A surface that mixes exposed greasy side chains with acidic groups and bare backbone poses a chemical problem: a binder must cover the first while giving the others partners to replace water. Our target, a FOG: GAF domain protein from the Terrabacteria group, offers such a surface to a 63-residue minibinder.

Target sequence: MSMIAYIGFNFPIKRNEGDVEHEYEVDYVCPDAEHLNIVKQKHFTTPYIFEILQFANPIWELTDYNKAYSPHNYEKSKKNFLDLCHSLKELLPKGDICEIYICWDGEENEDLEVELKINLNDLQIEAIEIYEKCFIRVEN

Starting binder: QINFPLSPYDPEWPREIRIEFFRYKVALYRDVLENQVPPGSPRYERIKAALEVAEARLARELA

Backbone model:
Amino acid sequence: MSMIAYIGFNFPIKRNEGDVEHEYEVDYVCPDAEHLNIVKQKHFTTPYIFEILQFANPIWELTDYNKAYSPHNYEKSKKNFLDLCHSLKELLPKGDICEIYICWDGEENEDLEVELKINLNDLQIEAIEIYEKCFIRVEN
Amino acid sequence: QINFPLSPYDPEWPREIRIEFFRYKVALYRDVLENQVPPGSPRYERIKAALEVAEARLARELA
């Protein structure tokens, strides 16, 4: 059983690996089509959904538990999250949003447990804690 | 620098940058398959397929 992070945008992210329109919707890491549809209908307002893959120390390890008991891993997760936020600040038009949902693979239809709001122009990184069944609204 | 997880591929990049991009993707997918996703799941197979595509693209750039 593994964790998944979904991300949704109001615009397609173009993949310039071929000359076919559906490549915006073909992910190199394509979530299960049924799970994608659940996340789209249940959790997101944004229509273009992808999976976020990260190197070990992913964003859902950015927790107060790890800060206290595994600070080396916490700092790596924090760096990964800040790198993601930097990418999103460059990618999102000013005034636009994206949405992130984190859950166990196969639990997409369960209710969210935590809701966060993050402003890319005023990150309060020390106050951010990311959990499973966590919905994050990211604003630029 | 192409080390952001959401950076879209651009075929107009210089060859060296395209190589760096595919090396990044290969490293990322290998880490996910080795450390994060259980073997034998459908998700594992989808990521493995993406890895094979990235490896083929990298090999093409290096040829």
């Amino acid at each position: 059983m593994s964790m998944i992070a979904y991300i949704g945008f109001n615009f397609p992210i173009k993949r310039n690996e071929g000359d076919v329109e559906h490549e915006y919707e073909v992910d190199y890491v394509c979530p299960d089509a049924e799970h994608l549809n659940i996340v789209k209908q249940k959790h997101f307002t944004t229509p273009y959904i992808f999976e976020i893959l990260q190197f070990a120390n992913p964003i859902w390890e950015l927790t107060d538990y790890n800060k206290a008991y595994s600070p080396h891993n916490y700092e790596k997760s924090k760096k990964n999250f800040l790198d993601l936020c930097h990418s999103l600040k460059e990618l999102l038009p000013k005034g636009d949003i994206c949405e992130i949902y984190i859950c166990w693979d196969g639990e997409e239809n369960e209710d969210l447990e935590v809701e966060l709001k993050i402003n890319l122009n005023d990150l309060q990184i020390e106050a951010i804690e990311i959990y499973e069944k966590c919905f994050i609204r990211v604003e630029n | 620098q192409i080390n952001f997880p959401l950076s879209p591929y651009d075929p107009e990049w210089p060859r060296e940058i395209r190589i760096e991009f595919f090396r990044y993707k290969v490293a990322l997918y290998r880490d996910v398959l080795e450390n994060q996703v259980p073997p034998g799941s459908p998700r594992y197979e989808r990521i493995k397929a993406a890895l094979e595509v990235a490896e083929a693209r990298l090999a093409r750039e290096l040829a």

All structures and effects on binding here are computed estimates, not measurements. Each candidate is compared with the parent sequence, the best design so far. Substitutions always lie in the binder, and the residues they touch belong to the target.

Problem: Loop residue Phe4 has no steady partner, and Ala50 in helix 2 grazes target Val29. What does Phe4Tyr/Ala50Ile do to binding?

Solution: Predicted binding becomes much weaker, and no reliable pose emerges. These sparse contacts do not explain why.

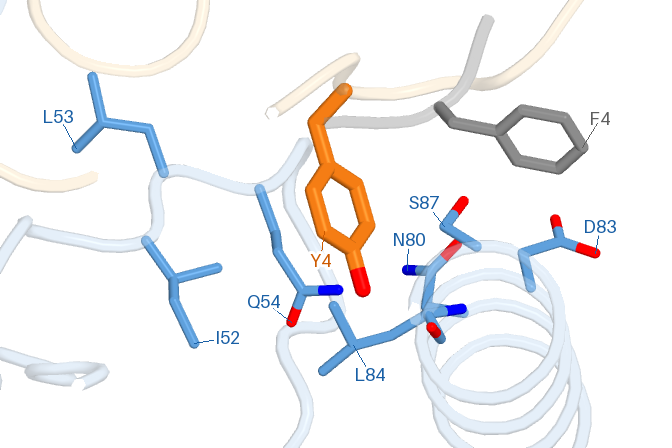
Phe4Tyr overlaid on the parent pose near target Leu53 and Leu84, with the old side chain gray, the new orange and target residues blue. Each close-up shows one of several predicted models, with close polar atoms joined by dashes; the discussion ignores those that don't recur across predictions.

Problem: In the opening loop, Ile2 has no regular contact, while Leu6 rests on target Leu84 and Leu88. How does Ile2Pro/Leu6Phe compare with the parent sequence?

Solution: It falls short in predicted affinity, and its placement is uncertain. A rigid ring may fit those leucines poorly, or proline may constrain the loop.

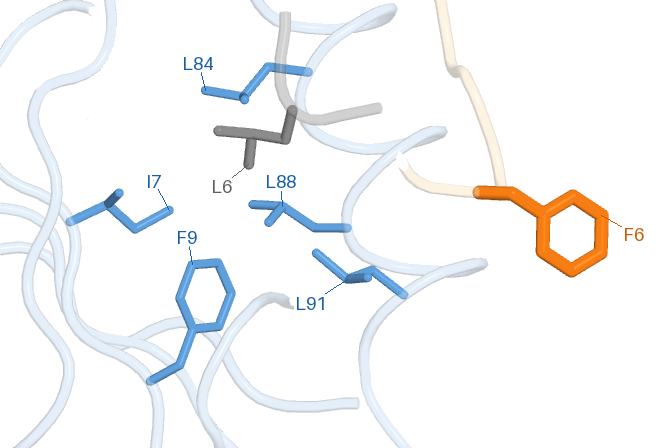
Leu6Phe overlaid on the parent pose near target Leu84 and Leu88.

Problem: Phe21 in helix 1 lacks a steady partner. Arg43 in helix 2 hydrogen-bonds to target Ser2 and the Met3 backbone, lies against Ile4 and pairs with Glu51. Should Phe21Met/Arg43Tyr keep, gain or lose binding?

Solution: It is expected to lose heavily, with no dependable pose. Tyrosine cannot supply arginine's charge or multiple hydrogen-bond donors, a plausible cause.

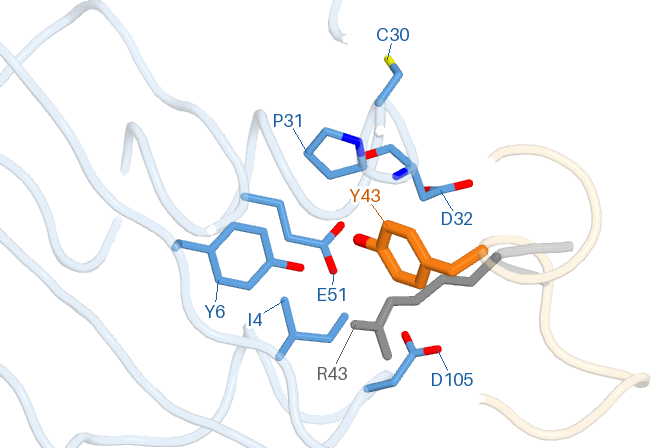
Arg43Tyr overlaid on the parent pose near target Ile4 and Glu51.

Problem: Loop residue Pro8 touches target Ile13, Tyr29 in helix 1 meets Leu53, and Ala50 grazes Val29. What follows from Pro8Ala/Tyr29Phe/Ala50Tyr?

Solution: Predicted binding strengthens, and this becomes the parent sequence. Ala8 brushes Ile13 and Lys14, Phe29 retains Leu53, and Tyr50 lightly reaches target Tyr28, Val29 and Cys30. Shedding a hydroxyl beside leucine and extending a ring toward the loop could both help, but neither is isolated.

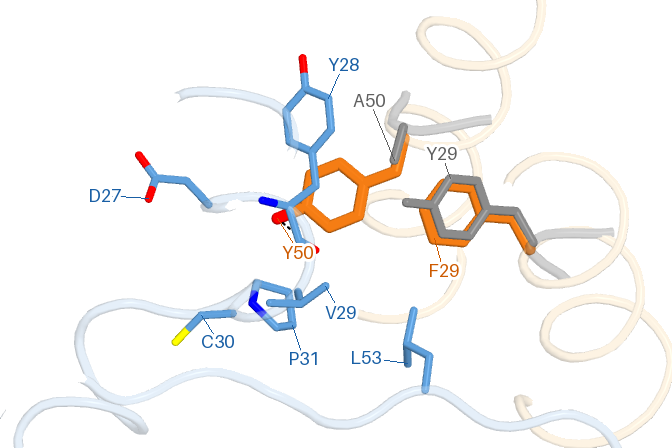
Ala50Tyr and Tyr29Phe with target Tyr28, Val29, Cys30 and Leu53.

Problem: Leu28 in helix 1 nestles against target Leu53, Gln54 and Phe55, and loop residue Pro38 touches Met1. How does Leu28Tyr/Pro38Met measure up?

Solution: It falls far short in predicted affinity and finds no convincing pose. Leucine's fit may be hard to reproduce, although losing proline could also loosen the loop.

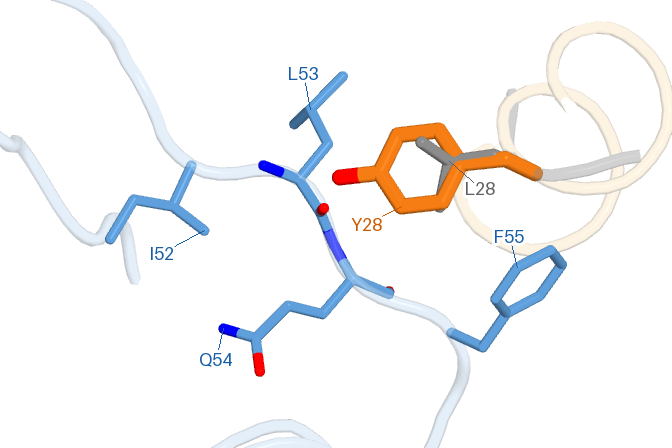
Leu28Tyr overlaid on the parent pose near target Leu53, Gln54 and Phe55.

Problem: Pro5 makes a backbone hydrogen bond to target Ser87, Leu6 covers Leu84 and Leu88, and Ala8 brushes Ile13 and Lys14. Does Pro5Leu/Leu6Tyr/Ala8Ser keep, gain or lose binding?

Solution: A large loss is predicted. With three loop changes and no trustworthy pose, the cause remains open.

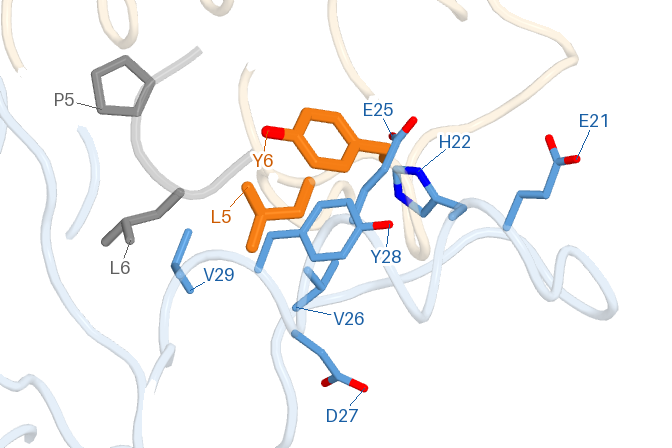
Leu6Tyr and Pro5Leu overlaid on the parent pose, with target Val26, Asp27 and Tyr28.

Problem: Neither Ser7 in the loop nor Val53 in helix 2 touches the target consistently. What consequence does Ser7Gln/Val53Lys have?

Solution: Modelled binding becomes stronger, and both substitutions are carried forward. Gln7 skims target Asp27 and Tyr28. Lys53 forms a salt bridge with Glu25, binder Arg57 gives up its own, and Tyr50 now leans on that glutamate. A better-placed positive charge may be the benefit.

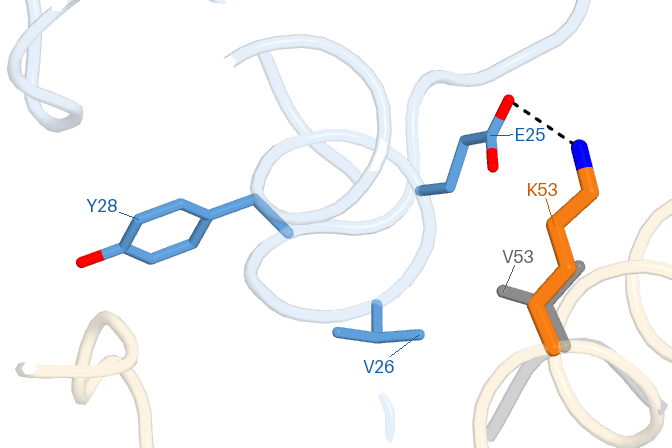
Val53Lys with target Glu25, Val26 and Tyr28.

Problem: Tyr24 in helix 1 lies against target Phe55, Leu28 spans Leu53 to Phe55, and Ile47 in helix 2 grazes Glu51 and Leu53. How does Tyr24Arg/Leu28Pro/Ile47Phe compare?

Solution: Its predicted affinity is far lower, with no settled pose. Proline probably disrupts the helix, and all three changes disturb one hydrophobic patch.

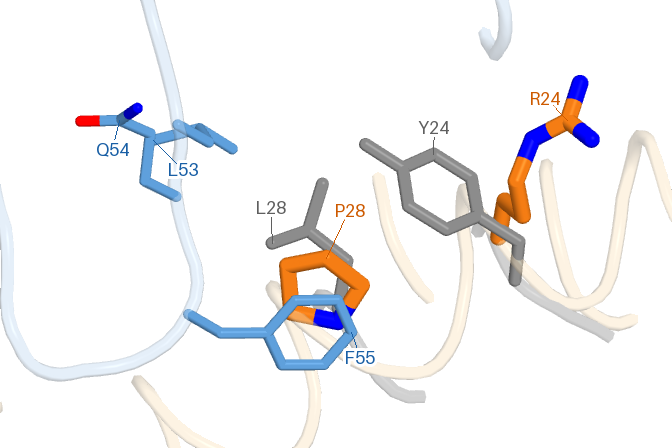
Leu28Pro and Tyr24Arg overlaid on the parent pose near target Leu53 and Phe55.

Problem: Ala8 now brushes target Asp27 and Tyr28. Tyr24 and Asp31, both in helix 1, touch Phe55, and Asp31 hydrogen-bonds to the Ala56 backbone. Is Ala8Val/Tyr24Ser/Asp31Trp likely to keep, gain or lose binding?

Solution: It is predicted to lose a great deal. Val8 reaches Val26, but Ser24 scarcely meets Phe55, and Trp31 covers Phe55 and Ala56 without the hydrogen bond. Binder Lys25 and Arg60 gain salt bridges, while two hydrogen bonds to target Asp27 and binder Phe29's contact with Val29 vanish. The new contacts apparently cannot repay these losses.

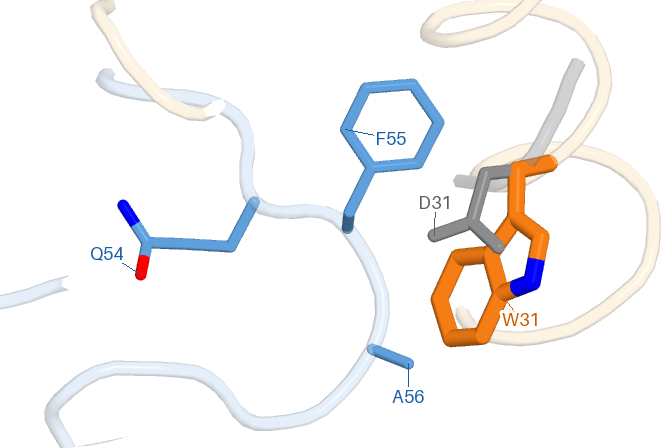
Asp31Trp with target Gln54, Phe55 and Ala56.

Problem: Asp31 holds target Phe55 and Ala56, while Tyr50 lies on Glu25 and Val29 and hydrogen-bonds to the Cys30 backbone. What does Asp31Tyr/Tyr50Glu do?

Solution: Computed binding weakens sharply. Tyr31 still touches both partners, but Glu50 hardly reaches Val29, and both hydrogen bonds disappear. Binder Leu6, Pro38 and Lys53 also lose packing. A carboxylate near target Glu25 may add repulsion.

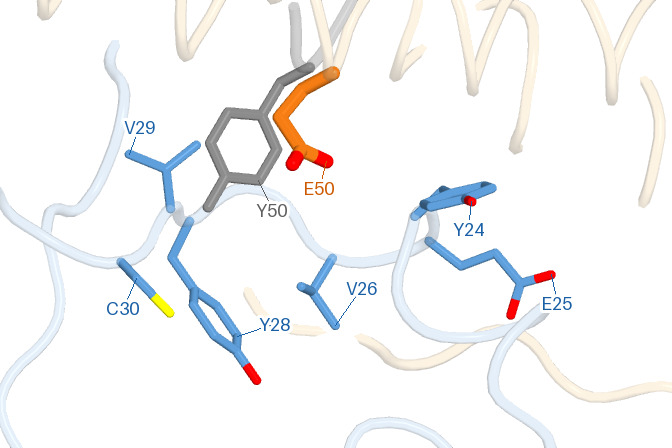
Tyr50Glu with target Glu25, Val29 and Cys30.

Problem: Ala8 skims target Asp27 and Tyr28, and Tyr50 spans Glu25, Val29 and Cys30. How does Ala8Tyr/Tyr50Arg fare against the parent sequence?

Solution: It trails far behind in predicted affinity. Tyr8 lies on target Ile13, Lys14 and Arg15, and two hydrogen bonds to Asp27 go. Arg50 pairs with Glu25 while Lys53 loses that bridge, so the ring's contacts seem to be surrendered for no added charge pair.

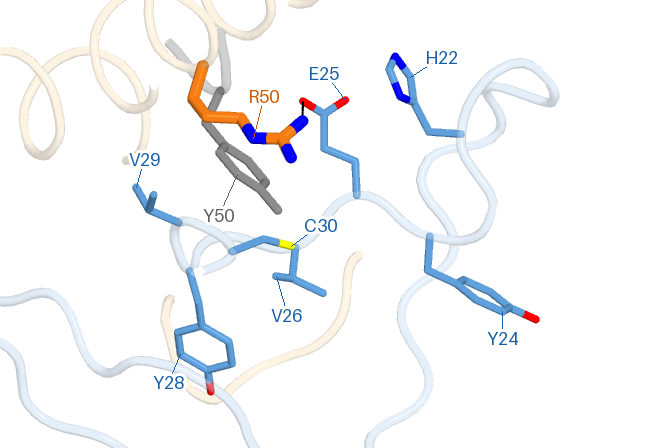
Tyr50Arg with target Glu25, Val29 and Cys30.

Problem: Loop residue Asn3 grazes target Asp83. Leu6 touches Tyr28, Leu84 and Leu88, with a backbone hydrogen bond to Tyr28. Arg46 in helix 2 bonds to the Cys30 backbone. Will Asn3Tyr/Leu6Val/Arg46Phe keep, gain or lose binding?

Solution: A severe loss is expected, and no pose is reliable. Valine may be too short, and phenylalanine's side chain cannot donate a hydrogen bond.

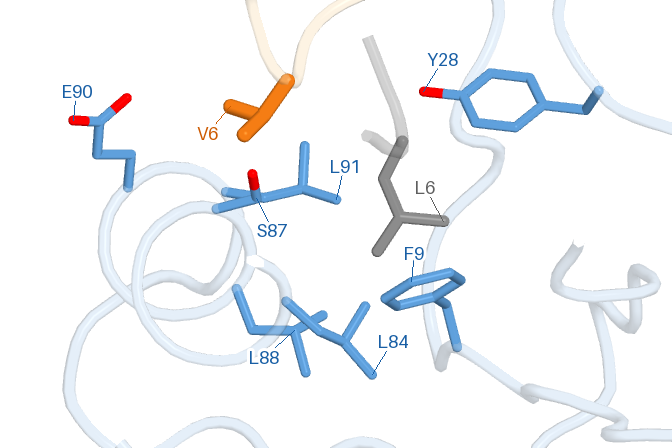
Leu6Val overlaid on the parent pose near target Tyr28, Leu84 and Leu88.

Problem: Pro5 bonds through its backbone to target Ser87, and Arg43 engages Ser2, Met3, Ile4 and Glu51. What is the effect of Pro5Val/Arg43Lys?

Solution: Predicted binding becomes much weaker, without a credible pose. Lysine keeps the charge but lacks arginine's flat array of donors, which may matter, though valine could share the blame.

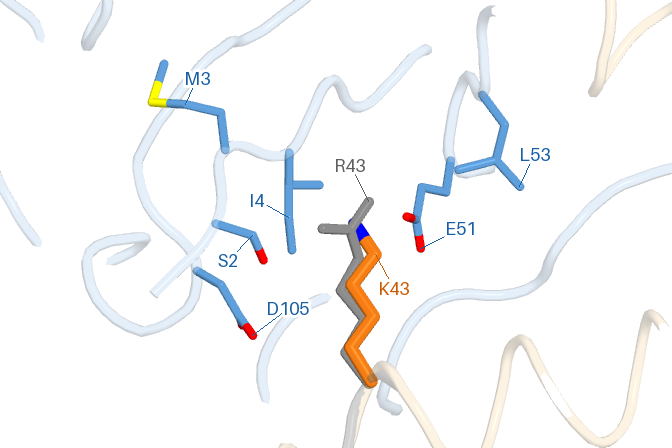
Arg43Lys overlaid on the parent pose near target Ser2, Met3 and Glu51.

Problem: Pro5 has its backbone bond to target Ser87, and Ala8 lightly touches Asp27 and Tyr28. How does Pro5Leu/Ala8Ser compare?

Solution: It outperforms the parent sequence in predicted affinity and replaces it. Leu5 keeps the bond and adds packing against target Gln54, Asp83 and Leu84, a likely source of the gain, while Ser8 only brushes Ile13, Asp27 and Tyr28. This casts suspicion on Leu6Tyr in the earlier triple substitution, although that had a different parent.

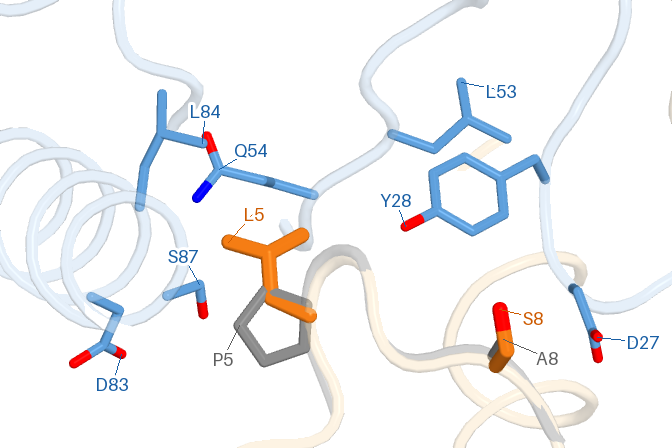
Pro5Leu and Ala8Ser with target Asp27, Gln54, Asp83 and Leu84.

Problem: Leu6 touches target Tyr28 and Leu88 and bonds through its backbone to Tyr28. Ile17 in helix 1 and Glu52 in helix 2 have no steady partners. Should Leu6Tyr/Ile17Leu/Glu52Arg keep, gain or lose binding?

Solution: A large loss is predicted, and the pose shifts. Leu17 and Arg52 remain unengaged. Tyr6 moves onto target Ile52, Asp83 and Leu84 and hydrogen-bonds to Gln54, Asn80 and Ser87. Binder Asn3 and Leu5 lose their Ser87 bonds, suggesting that tyrosine displaces its neighbors.

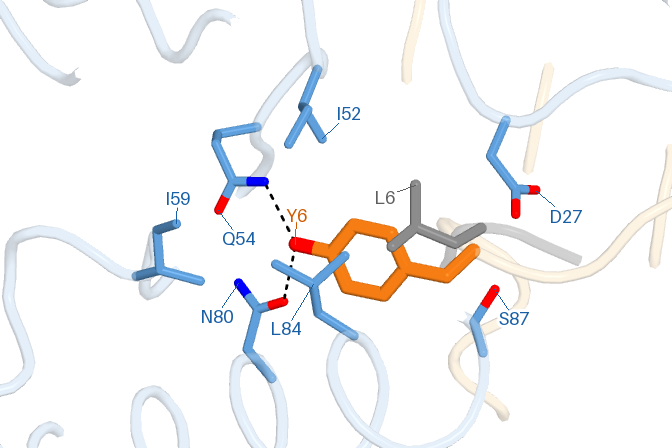
Leu6Tyr, with the old binder overlaid on the new pose, near target Ile52, Gln54 and Ser87.

Problem: Leu6 rests on target Tyr28 and Leu88, Ile17 has no partner, and Val32 in helix 1 touches Leu53. What follows from Leu6Tyr/Ile17Leu/Val32Leu?

Solution: Modelled binding is far weaker. Leu17 stays uninvolved, Leu32 retains Leu53, and binder Arg46 gains a bridge to target Asp32. Yet Tyr6 again occupies Ile52, Asp83 and Leu84, bonding to Gln54 and apparently evicting Leu5 from Gln54 and Leu84.

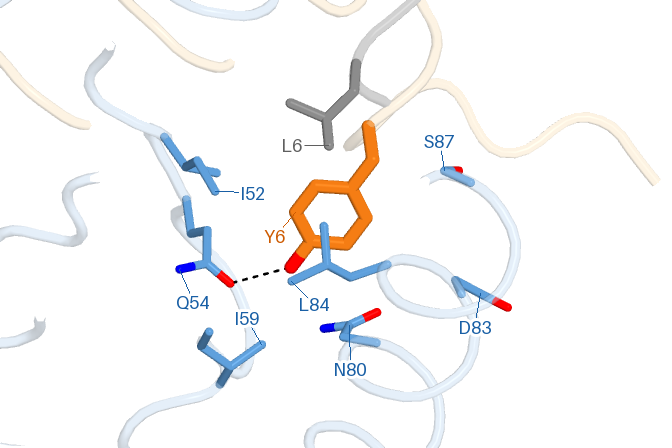
Leu6Tyr with target Ile52, Gln54, Asp83 and Leu84.

Problem: With Leu6 on target Tyr28 and Leu88, and Val32 on Leu53, how does Leu6Tyr/Val32Leu compare?

Solution: It falls far short in predicted affinity, so Ile17Leu is not needed for the loss. The pose shifts, Leu32 keeps Leu53, and Tyr6 again takes Leu5's partners, while Asn3 trades Ser87 for Asp83. Leu6Tyr is the common suspect, though it never appears alone.

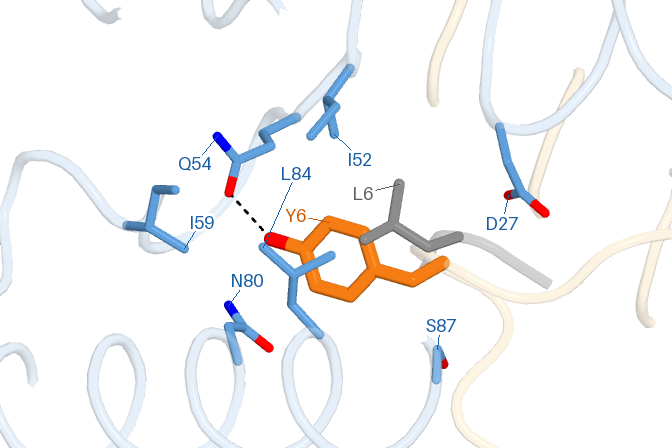
Leu6Tyr, with the old binder overlaid on the new pose, near target Ile52, Gln54 and Leu84.

The best design carries Pro5Leu/Ser7Gln/Pro8Ser/Tyr29Phe/Ala50Tyr/Val53Lys. It is predicted to bind far better than the start, with a confidently modelled interface.

Final binder: QINFLLQSYDPEWPREIRIEFFRYKVALFRDVLENQVPPGSPRYERIKAYLEKAEARLARELA

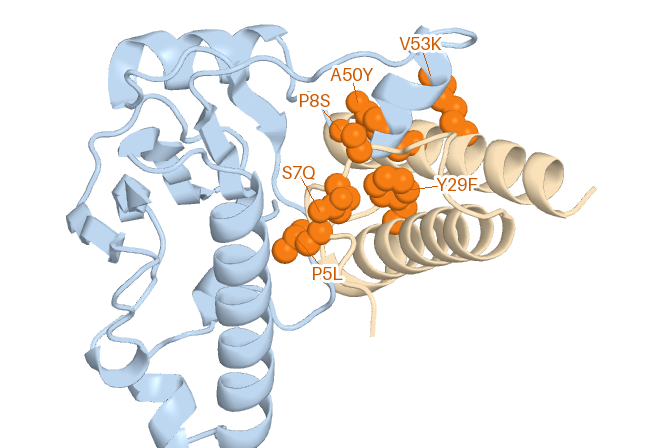
The final complex, with the target pale blue, the binder pale orange and side chains differing from the start as orange spheres.

What does this target want? The predictions favor a hydrophobic cover for target Leu53 and Phe55, supplied by binder Tyr24, Leu28, Phe29, Val32 and Ile47, with Asp31 bonding to the backbone alongside. They favor leucines at binder positions 5 and 6, against target Leu84 and Leu88 respectively, and a small residue at 8. On helix 2, they favor arginines at 43 and 46 near target Glu51, tyrosine at 50 for packing and a backbone bond, and lysine at 53 for target Glu25.

Because substitutions come in groups, the warnings are inferences: avoid aromatics at binder positions 6 and 31, charge at 50, proline within helix 1, and new contacts bought at the cost of established hydrogen bonds.